# Nanobody mutations against a MoaD/ThiS family protein

The target is a MoaD/ThiS family protein from a Candidatus Bathyarchaeota archaeon.

Target sequence: MVITVKLYGSLERFAERKTIEINIENKIIELKTVLKKLIELINKKEFKNVLESPGSCVIFVNGIEISALNGLNTLVKDRSEITIIPIVHGG

Starting nanobody, numbered sequentially along its chain: QWQLVESGGGLVQAGGSLRLSCTASGFTVSDVLSGWYRQTAGNEREWVAFITLDGEAFYADSVKGRFTISRDNAKNTVYLQMNSLKPEDTAVYYCAARSGYYPGHSWGQGTPVTVSS

A model of the two together, with the target as the first chain:
């Protein structure tokens, strides 16, 4: 299956790209596994640090925030779109 | 204690414009990630636009180039300027705010927008 990931803000800058297609042999996979594959694919310390920091990002599957789904256990299927937007700490 | 009040929704012809406002009390909008979601009947809320603490704006692909999010810190208010409106933009629009210290979102009551063809 093909999963499209759209990155914004510092995540886009660290990945040096906005859109990433991830090819996975599974028919259905949990979001947390997709994020692990994304981190491995980008292979940038800064990207990993932002994505893995608690409360640092909001994540959407097909436009719906994962808090309204099953969080990191949300099931992702073929042609799903994942959007990741970082929260900038300025406080 | 956190309150968000949306206004500016209404009925508009396709191709028209509306400006939504979201005034916050109990917190400072520049200390949080704030933005807009929308919801149609029978569906979950979907994101539309966000503005970061630093003022960087992000848009869903469906509205990019037509909608502009902005913030007036002196008025503690977030705006959504909606241009070139389409019937597909018909929804209840919700303002939301989030920080890294609060689980979930603070939501306003919503402001309905109807775009007629």
């Amino acid at each position: 299956m093909v999963i499209t990931v759209k990155l914004y803000g510092s995540l886009e800058r660290f990945a040096e790209r906005k859109t990433i297609e991830i090819n996975i042999e599974n028919k259905i996979i949990e979001l947390k596994t997709v994020l692990k594959k994304l981190i491995e694919l980008i292979n940038k310390k800064e990207f990993k640090n932002v994505l893995e920091s608690p409360g640092s990002c909001v994540i959407f599957v097909n436009g719906i925030e994962i808090s309204a789904l099953n969080g990191l256990n949300t099931l992702v299927k073929d042609r799903s779109e994942i959007t990741i937007i970082p929260i900038v700490h300025g406080g | 204690q956190w309150q968000l009040v949306e206004s500016g929704g209404g009925l508009v012809q396709a191709g028209g414009s509306l400006r939504l406002s979201c005034t916050a009390s109990g917190f400072t909008v520049s200390d949080v990630l704030s933005g807009w979601y929308r919801q149609t009947a029978g569906n979950e809320r979907e994101w539309v636009a966000f503005i970061t603490l630093d003022g960087e704006a992000f848009y869903a692909d469906s509205v990019k180039g037509r909608f502009t999010i902005s913030r007036d810190n002196a008025k503690n208010t977030v705006y959504l300027q909606m241009n070139s409106l389409k019937p597909e933009d018909t929804a209840v629009y919700y303002c939301a705010a989030r920080s890294g210290y609060y689980p979930g979102h603070s939501w306003g009551q919503g402001t309905p927008v109807t775009v007629s063809s």

All structures and changes in binding here come from prediction, not experiment.

## Round 1: T52D

Problem: What happens when binder T52, in CDR2, becomes aspartate?

Solution: The mutation is predicted to boost binding greatly, and the variant becomes the incumbent. T52 rests against target V88, whereas D52 has no stable partner. Trading a small neutral side chain for a charged one removes a contact here, so the contacts do not explain the gain.

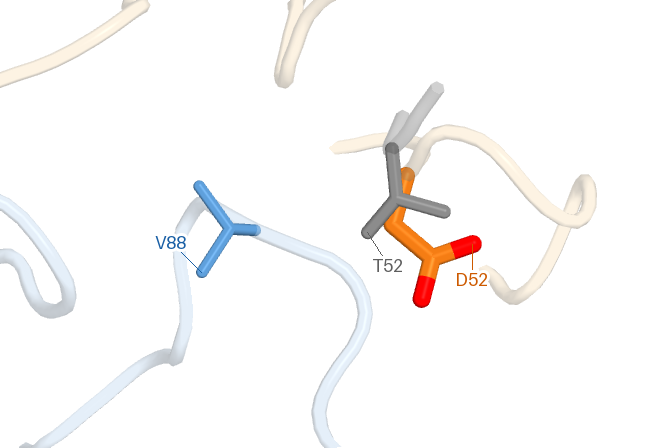
T52D beside target V88, with the old side chain gray, the new one orange and the target blue. Here and below, any dashes link polar atoms that lie close in one sampled model; the text counts only contacts that most of the models share.

## Round 2: F50H

Problem: Can histidine stand in for phenylalanine at CDR2 position 50?

Solution: F50H scores far below the incumbent. F50 lies against target F60 and I85, and the mutant cannot be placed reliably. A smaller, more polar ring probably suits this hydrophobic patch poorly, because its nitrogens need hydrogen-bond partners when buried.

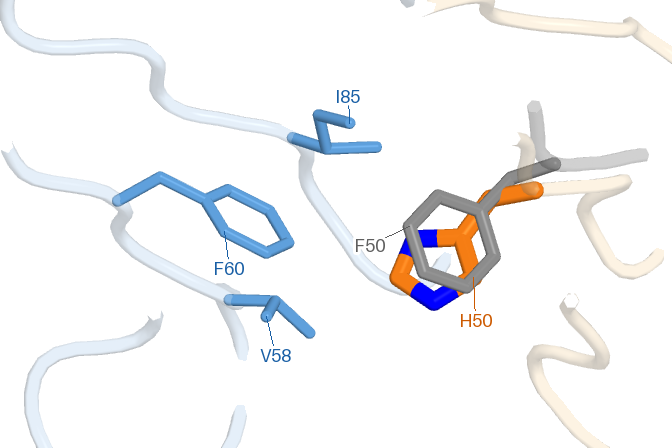
F50H with target V58, F60 and I85.

## Round 3: D54N/F58W

Problem: How does CDR2 respond to a neutral amide at 54 and a larger ring at 58?

Solution: The pair is predicted to impair binding severely. In the incumbent, D54 hydrogen-bonds to target H89, while F58 covers target Y8, G9 and I85. No trustworthy model of the mutant complex emerges. Tryptophan may be too bulky, but its effect cannot be separated from the lost charge.

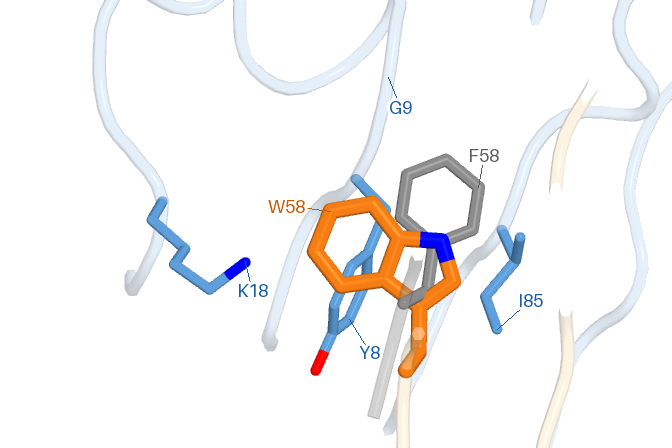
F58W with target Y8, G9, K18 and I85.

## Round 4: D54E

Problem: Does lengthening the acid at binder position 54 matter?

Solution: D54E scores about level with the incumbent, which stays. The hydrogen bond and packing with target H89 dwindle to a glancing touch, suggesting that this interaction contributes little.

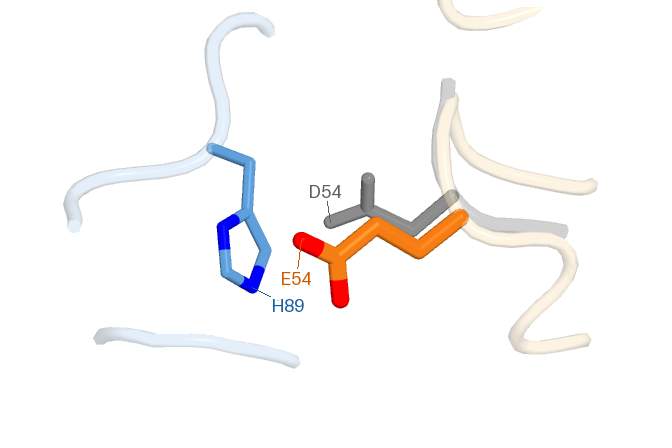
D54E beside target H89.

## Round 5: L33I/F58M

Problem: What follows from two hydrophobic swaps, isoleucine at CDR1 position 33 and methionine at CDR2 position 58?

Solution: This variant is a poorer predicted binder. I33 keeps target I87 but loses I85, and M58 keeps target Y8 and I85 but loses G9. Binder W47 also leaves target Y8, and binder E56 loses its salt bridge to target R13. Shape seems to matter as well as hydrophobicity, though either mutation could be responsible.

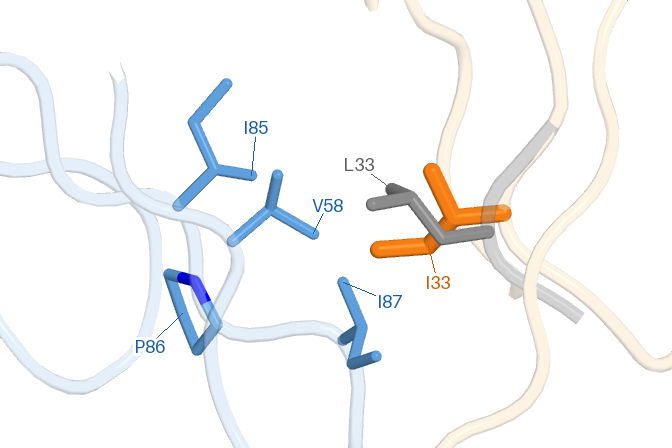
L33I with target V58, I85, P86 and I87.

## Round 6: L33I/R98T

Problem: What if L33I comes with threonine at CDR3 position 98?

Solution: The combination is predicted to destabilize the complex greatly. R98 lies along target V58 and I87 and forms a salt bridge with target E65. The mutant's placement is uncertain, but short, neutral threonine is unlikely to do both jobs. L33I may add to the cost.

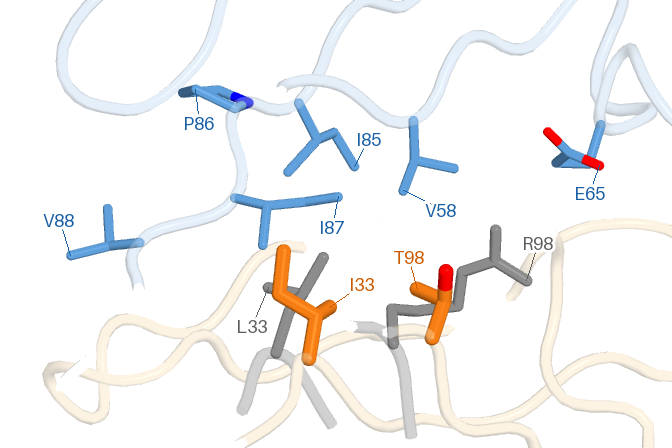
L33I/R98T with target residues including V58, E65, I85 and I87.

## Round 7: D54N/E56Q

Problem: What is the effect of turning two CDR2 acids into amides?

Solution: The change is predicted to diminish binding. N54 gives up the hydrogen bond to target H89, although binder L53 now meets that residue. E56 pairs with target R13 while sitting near the like-charged target E12; Q56 merely grazes target G9. Since round 4 tolerates losing the H89 bond, the missing salt bridge is the likelier cause.

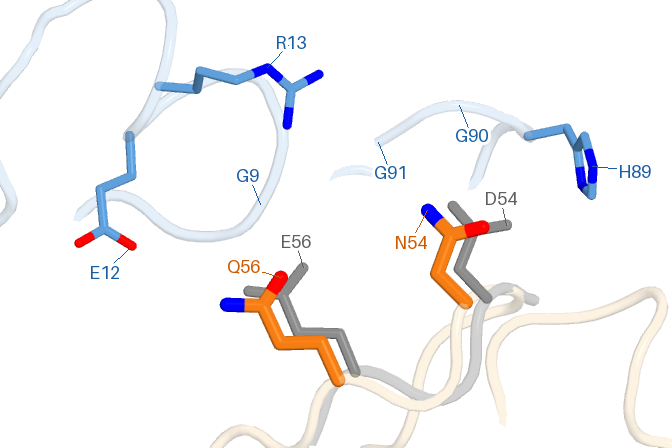
D54N/E56Q with target residues including G9, E12, R13 and H89.

## Round 8: L33V

Problem: How does the binder fare with L33 alone shortened to valine?

Solution: It is a far poorer predicted binder. Leucine spans target I85 and I87, whereas valine reaches only I87. Binder W47 loses target Y8, and easing the like-charge encounter between binder E56 and target E12 does not compensate. Valine, shorter and branched nearer the backbone, probably fills this space less well.

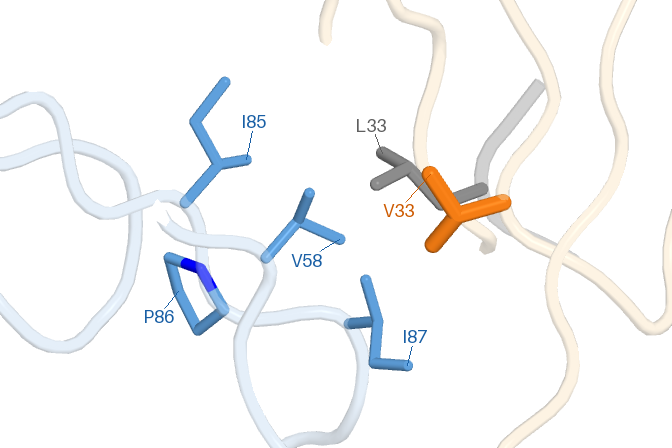
L33V with target V58, I85, P86 and I87.

## Round 9: F50D/F58I

Problem: What comes of replacing both CDR2 phenylalanines, with aspartate at 50 and isoleucine at 58?

Solution: The result scores far below the incumbent. D50 only brushes target F60 and I85, I58 loses target G9, and binder W47 comes away from target Y8, G63 and I85. New contacts, including a salt bridge from binder D54 to target R13, do not make up for this. A charge facing the hydrophobic patch is a plausible cause, consistent with F50H.

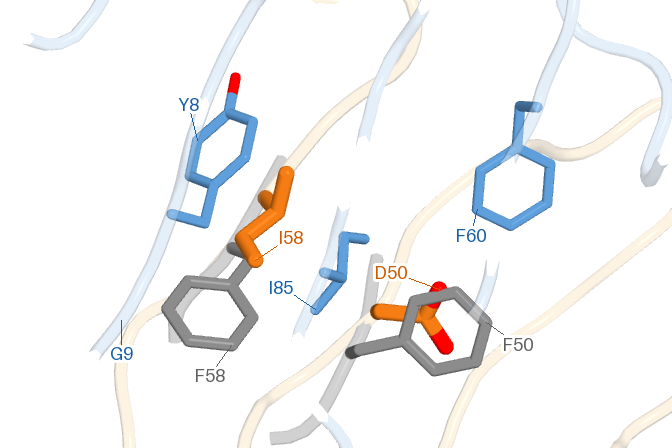
F50D/F58I with target Y8, G9, F60 and I85.

## Round 10: L33P/Y101F

Problem: What do proline at CDR1 position 33 and phenylalanine at CDR3 position 101 do together?

Solution: They are predicted to impair binding sharply. F101 meets target G55, where Y101 has no lasting contact. However, P33 loses target I85, and binder F50 trades target F60 for I87. Proline's short reach and constrained backbone may unsettle the hydrophobic packing, though the pair does not isolate it.

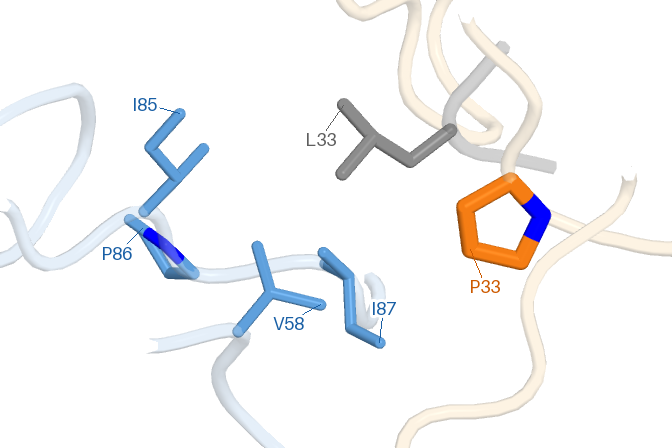
L33P with target V58, I85, P86 and I87.

## Round 11: L33F/R98Y

Problem: How do aromatic rings perform at binder positions 33 and 98?

Solution: This is a much poorer predicted binder, with no dependable bound arrangement. L33 and R98 both lean on target I87, so two rigid rings might crowd each other. Tyrosine also cannot replace arginine's salt bridge to target E65.

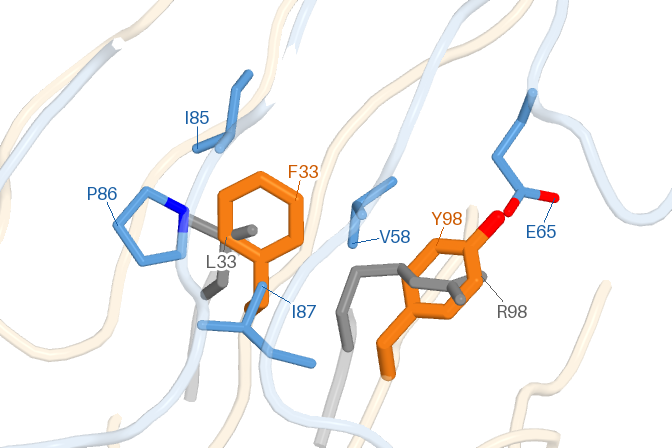
L33F/R98Y with target residues including V58, E65, I85 and I87.

## Round 12: D54G/G100L

Problem: What happens when CDR2 position 54 loses its side chain and CDR3 position 100 gains one?

Solution: The pair is predicted to improve binding and is carried forward. G100 only skims target G55 and I87, whereas L100 settles against target S56 and V88. G54 scarcely reaches target H89, but binder D52 takes over the hydrogen bond, and binder E56 no longer sits close to target E12. Added packing or a rearranged, less acidic CDR2 could account for the gain.

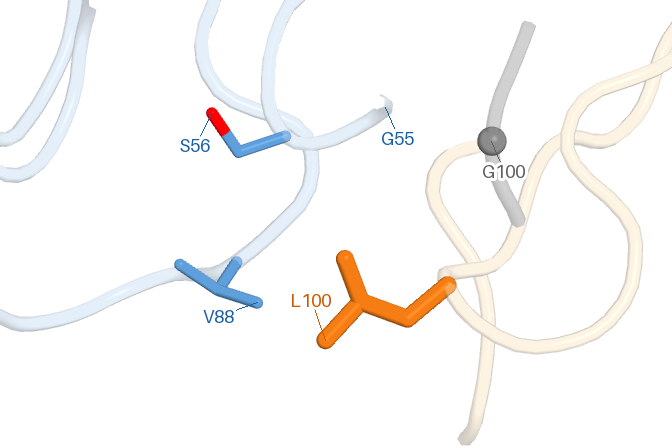
G100L with target G55, S56 and V88, the old binder laid onto the new pose.

## Round 13: L100A

Problem: Does trimming binder L100 to alanine change anything?

Solution: Predicted binding is essentially unchanged, and the incumbent keeps L100. Alanine gives up target S56 and V88 for faint contact with G55 and I87, while binder D52 lets go of target H89. Neither interaction therefore appears essential, and leucine's bulk is unlikely to explain the previous gain alone.

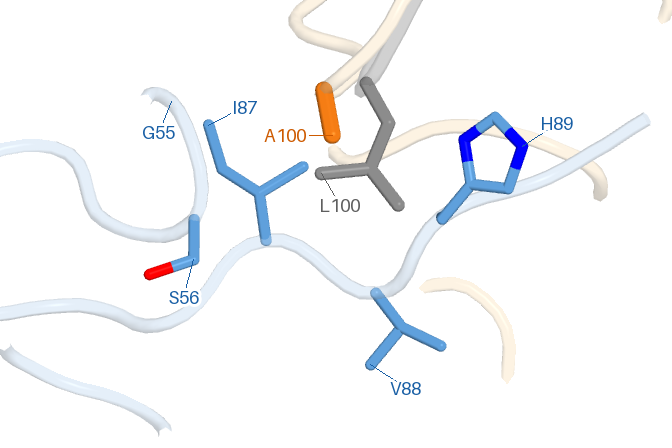
L100A with target residues including G55, S56, I87 and V88.

## Round 14: L53S/L100K

Problem: What if two leucines turn polar, becoming serine at CDR2 position 53 and lysine at CDR3 position 100?

Solution: These mutations are predicted to stabilize the complex, giving a new incumbent. Position 53 stays marginal, grazing target H89 instead of I87. K100 retains target V88 but not S56, and forms no salt bridge. The contacts offer no clear explanation; polar groups may simply suit these peripheral sites.

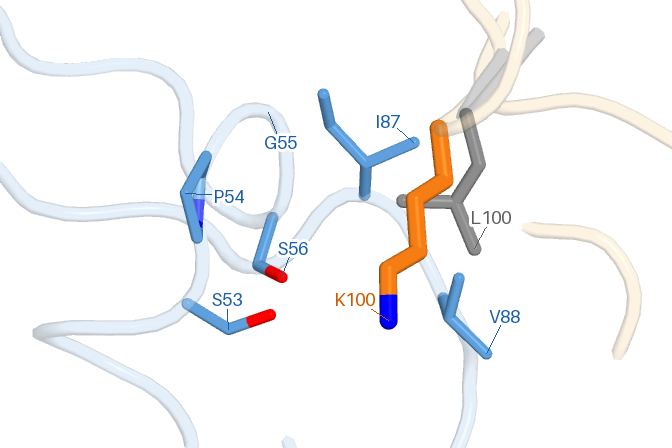
L100K with target residues including G55, S56, I87 and V88.

## Round 15: D52E/H105G

Problem: How does a longer acid at CDR2 position 52 combine with glycine at CDR3 position 105?

Solution: The variant scores about the same as the incumbent and is not adopted. E52 preserves the hydrogen bond and packing with target H89. G105 loses histidine's hydrogen bond to target E65, binder R98 leaves target V58, and binder P103 gains target G55. The H105 bond looks dispensable, unless other changes mask its loss.

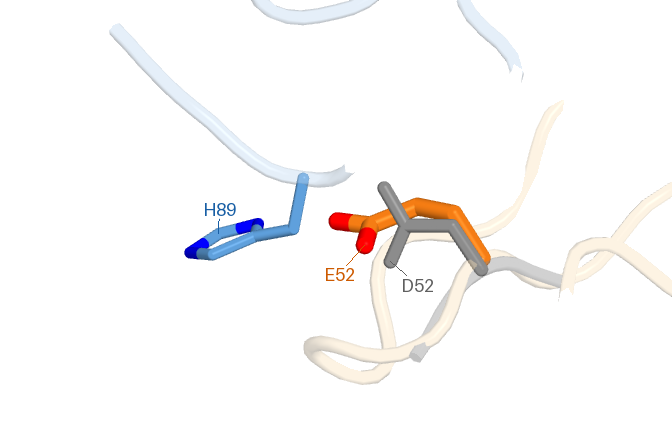
D52E beside target H89.

## Round 16: L33Y/E56T

Problem: What results from tyrosine at CDR1 position 33 and threonine at CDR2 position 56?

Solution: Together they are predicted to diminish binding greatly. Y33 still meets target I87, but T56 loses the salt bridge to target R13. Elsewhere, binder W47 loses target Y8, binder F50 loses target I85, and binder D52 loses its hydrogen bond to target H89. The large ring may displace its neighbors, compounding the lost charge pair.

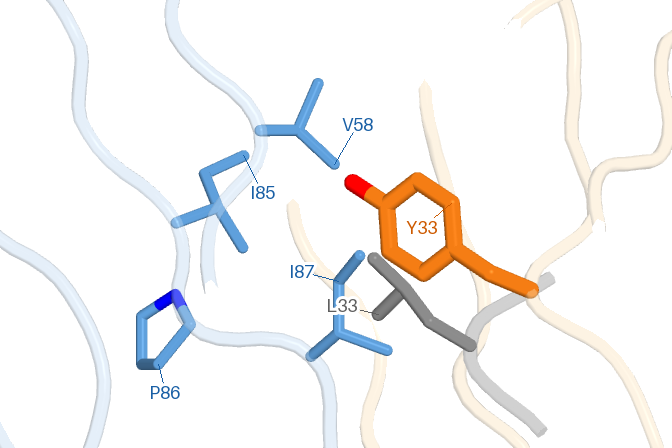
L33Y with target V58, I85, P86 and I87.

## Round 17: G54N/K100H

Problem: Where do asparagine at CDR2 position 54 and histidine at CDR3 position 100 leave the design?

Solution: It scores below the incumbent. N54 exchanges a faint touch on target H89 for one on V88. H100 gives up lysine's packing on target V88, but contacts target G55, S56 and H89, hydrogen-bonding to H89 and the target P54 backbone. These richer contacts do not explain the decline; losing glycine's flexibility or lysine's charge might.

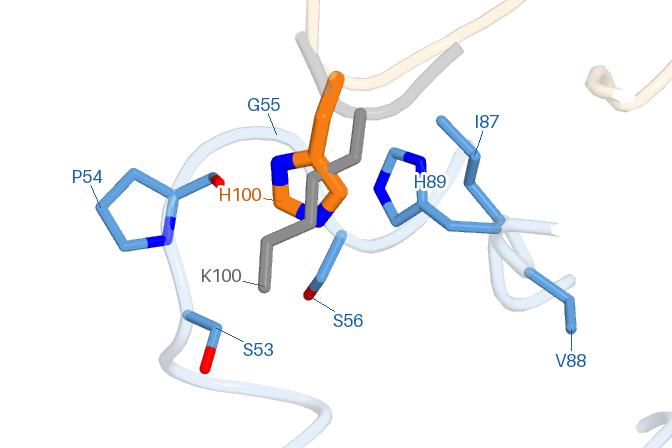
K100H with target residues including P54, G55, S56, V88 and H89.

## Round 18: L33K/S53N

Problem: What is the effect of lysine at CDR1 position 33 with asparagine at CDR2 position 53?

Solution: The pair is predicted to destabilize the complex severely. K33 still touches target I87, and N53 gains a hydrogen bond to the target V88 backbone. Binder D52 shifts from target H89 to V88, while binder W47 loses target Y8. Placing a charge among hydrophobic residues is probably costly, though S53N may contribute.

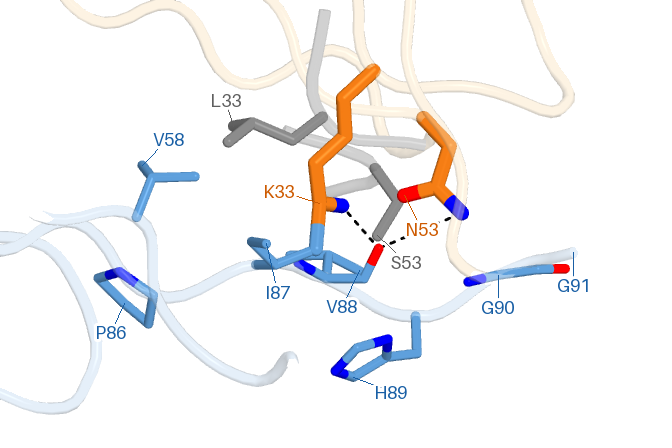
L33K/S53N with target residues including V58, I87, V88 and H89.

## The final design: T52D/L53S/D54G/G100K

The best design is the incumbent from round 14, a far better predicted binder than the start, with a confidently modelled interface.

Final sequence: QWQLVESGGGLVQAGGSLRLSCTASGFTVSDVLSGWYRQTAGNEREWVAFIDSGGEAFYADSVKGRFTISRDNAKNTVYLQMNSLKPEDTAVYYCAARSKYYPGHSWGQGTPVTVSS

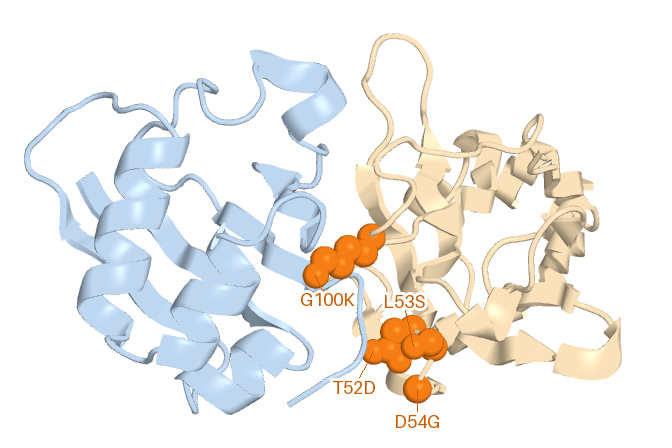
The final complex, with the target pale blue, the binder pale orange and side chains that differ from the start as orange spheres.

## What this target wants from a binder

The predictions favor closely fitted hydrophobic side chains over target Y8, F60, I85 and I87, supplied by binder L33, W47, F50 and F58. Leucine at 33 and phenylalanine at 50 have the clearest support, since single mutations there are predicted to impair binding greatly. Support for F58 comes only from paired mutations. Framework W47 is never varied, but it contacts much of this surface and makes a backbone hydrogen bond to target G63.

Around that patch, the models favor complementary charges: an acid at binder 56 for target R13, and arginine at binder 98 for target E65, both inferred from paired mutations. Binder Y37 also hydrogen-bonds to target E65, and binder D61 pairs with target K6, though neither is tested.

Near target V88 and H89 there is more freedom. The predictions favor an acid at binder 52, and the best combination adds serine at 53, glycine at 54 and lysine at 100. They argue against resizing the central hydrophobic side chains, making them polar, or removing the salt bridges at binder 56 and 98. Extra hydrogen bonds at the edge do not by themselves make a better predicted binder.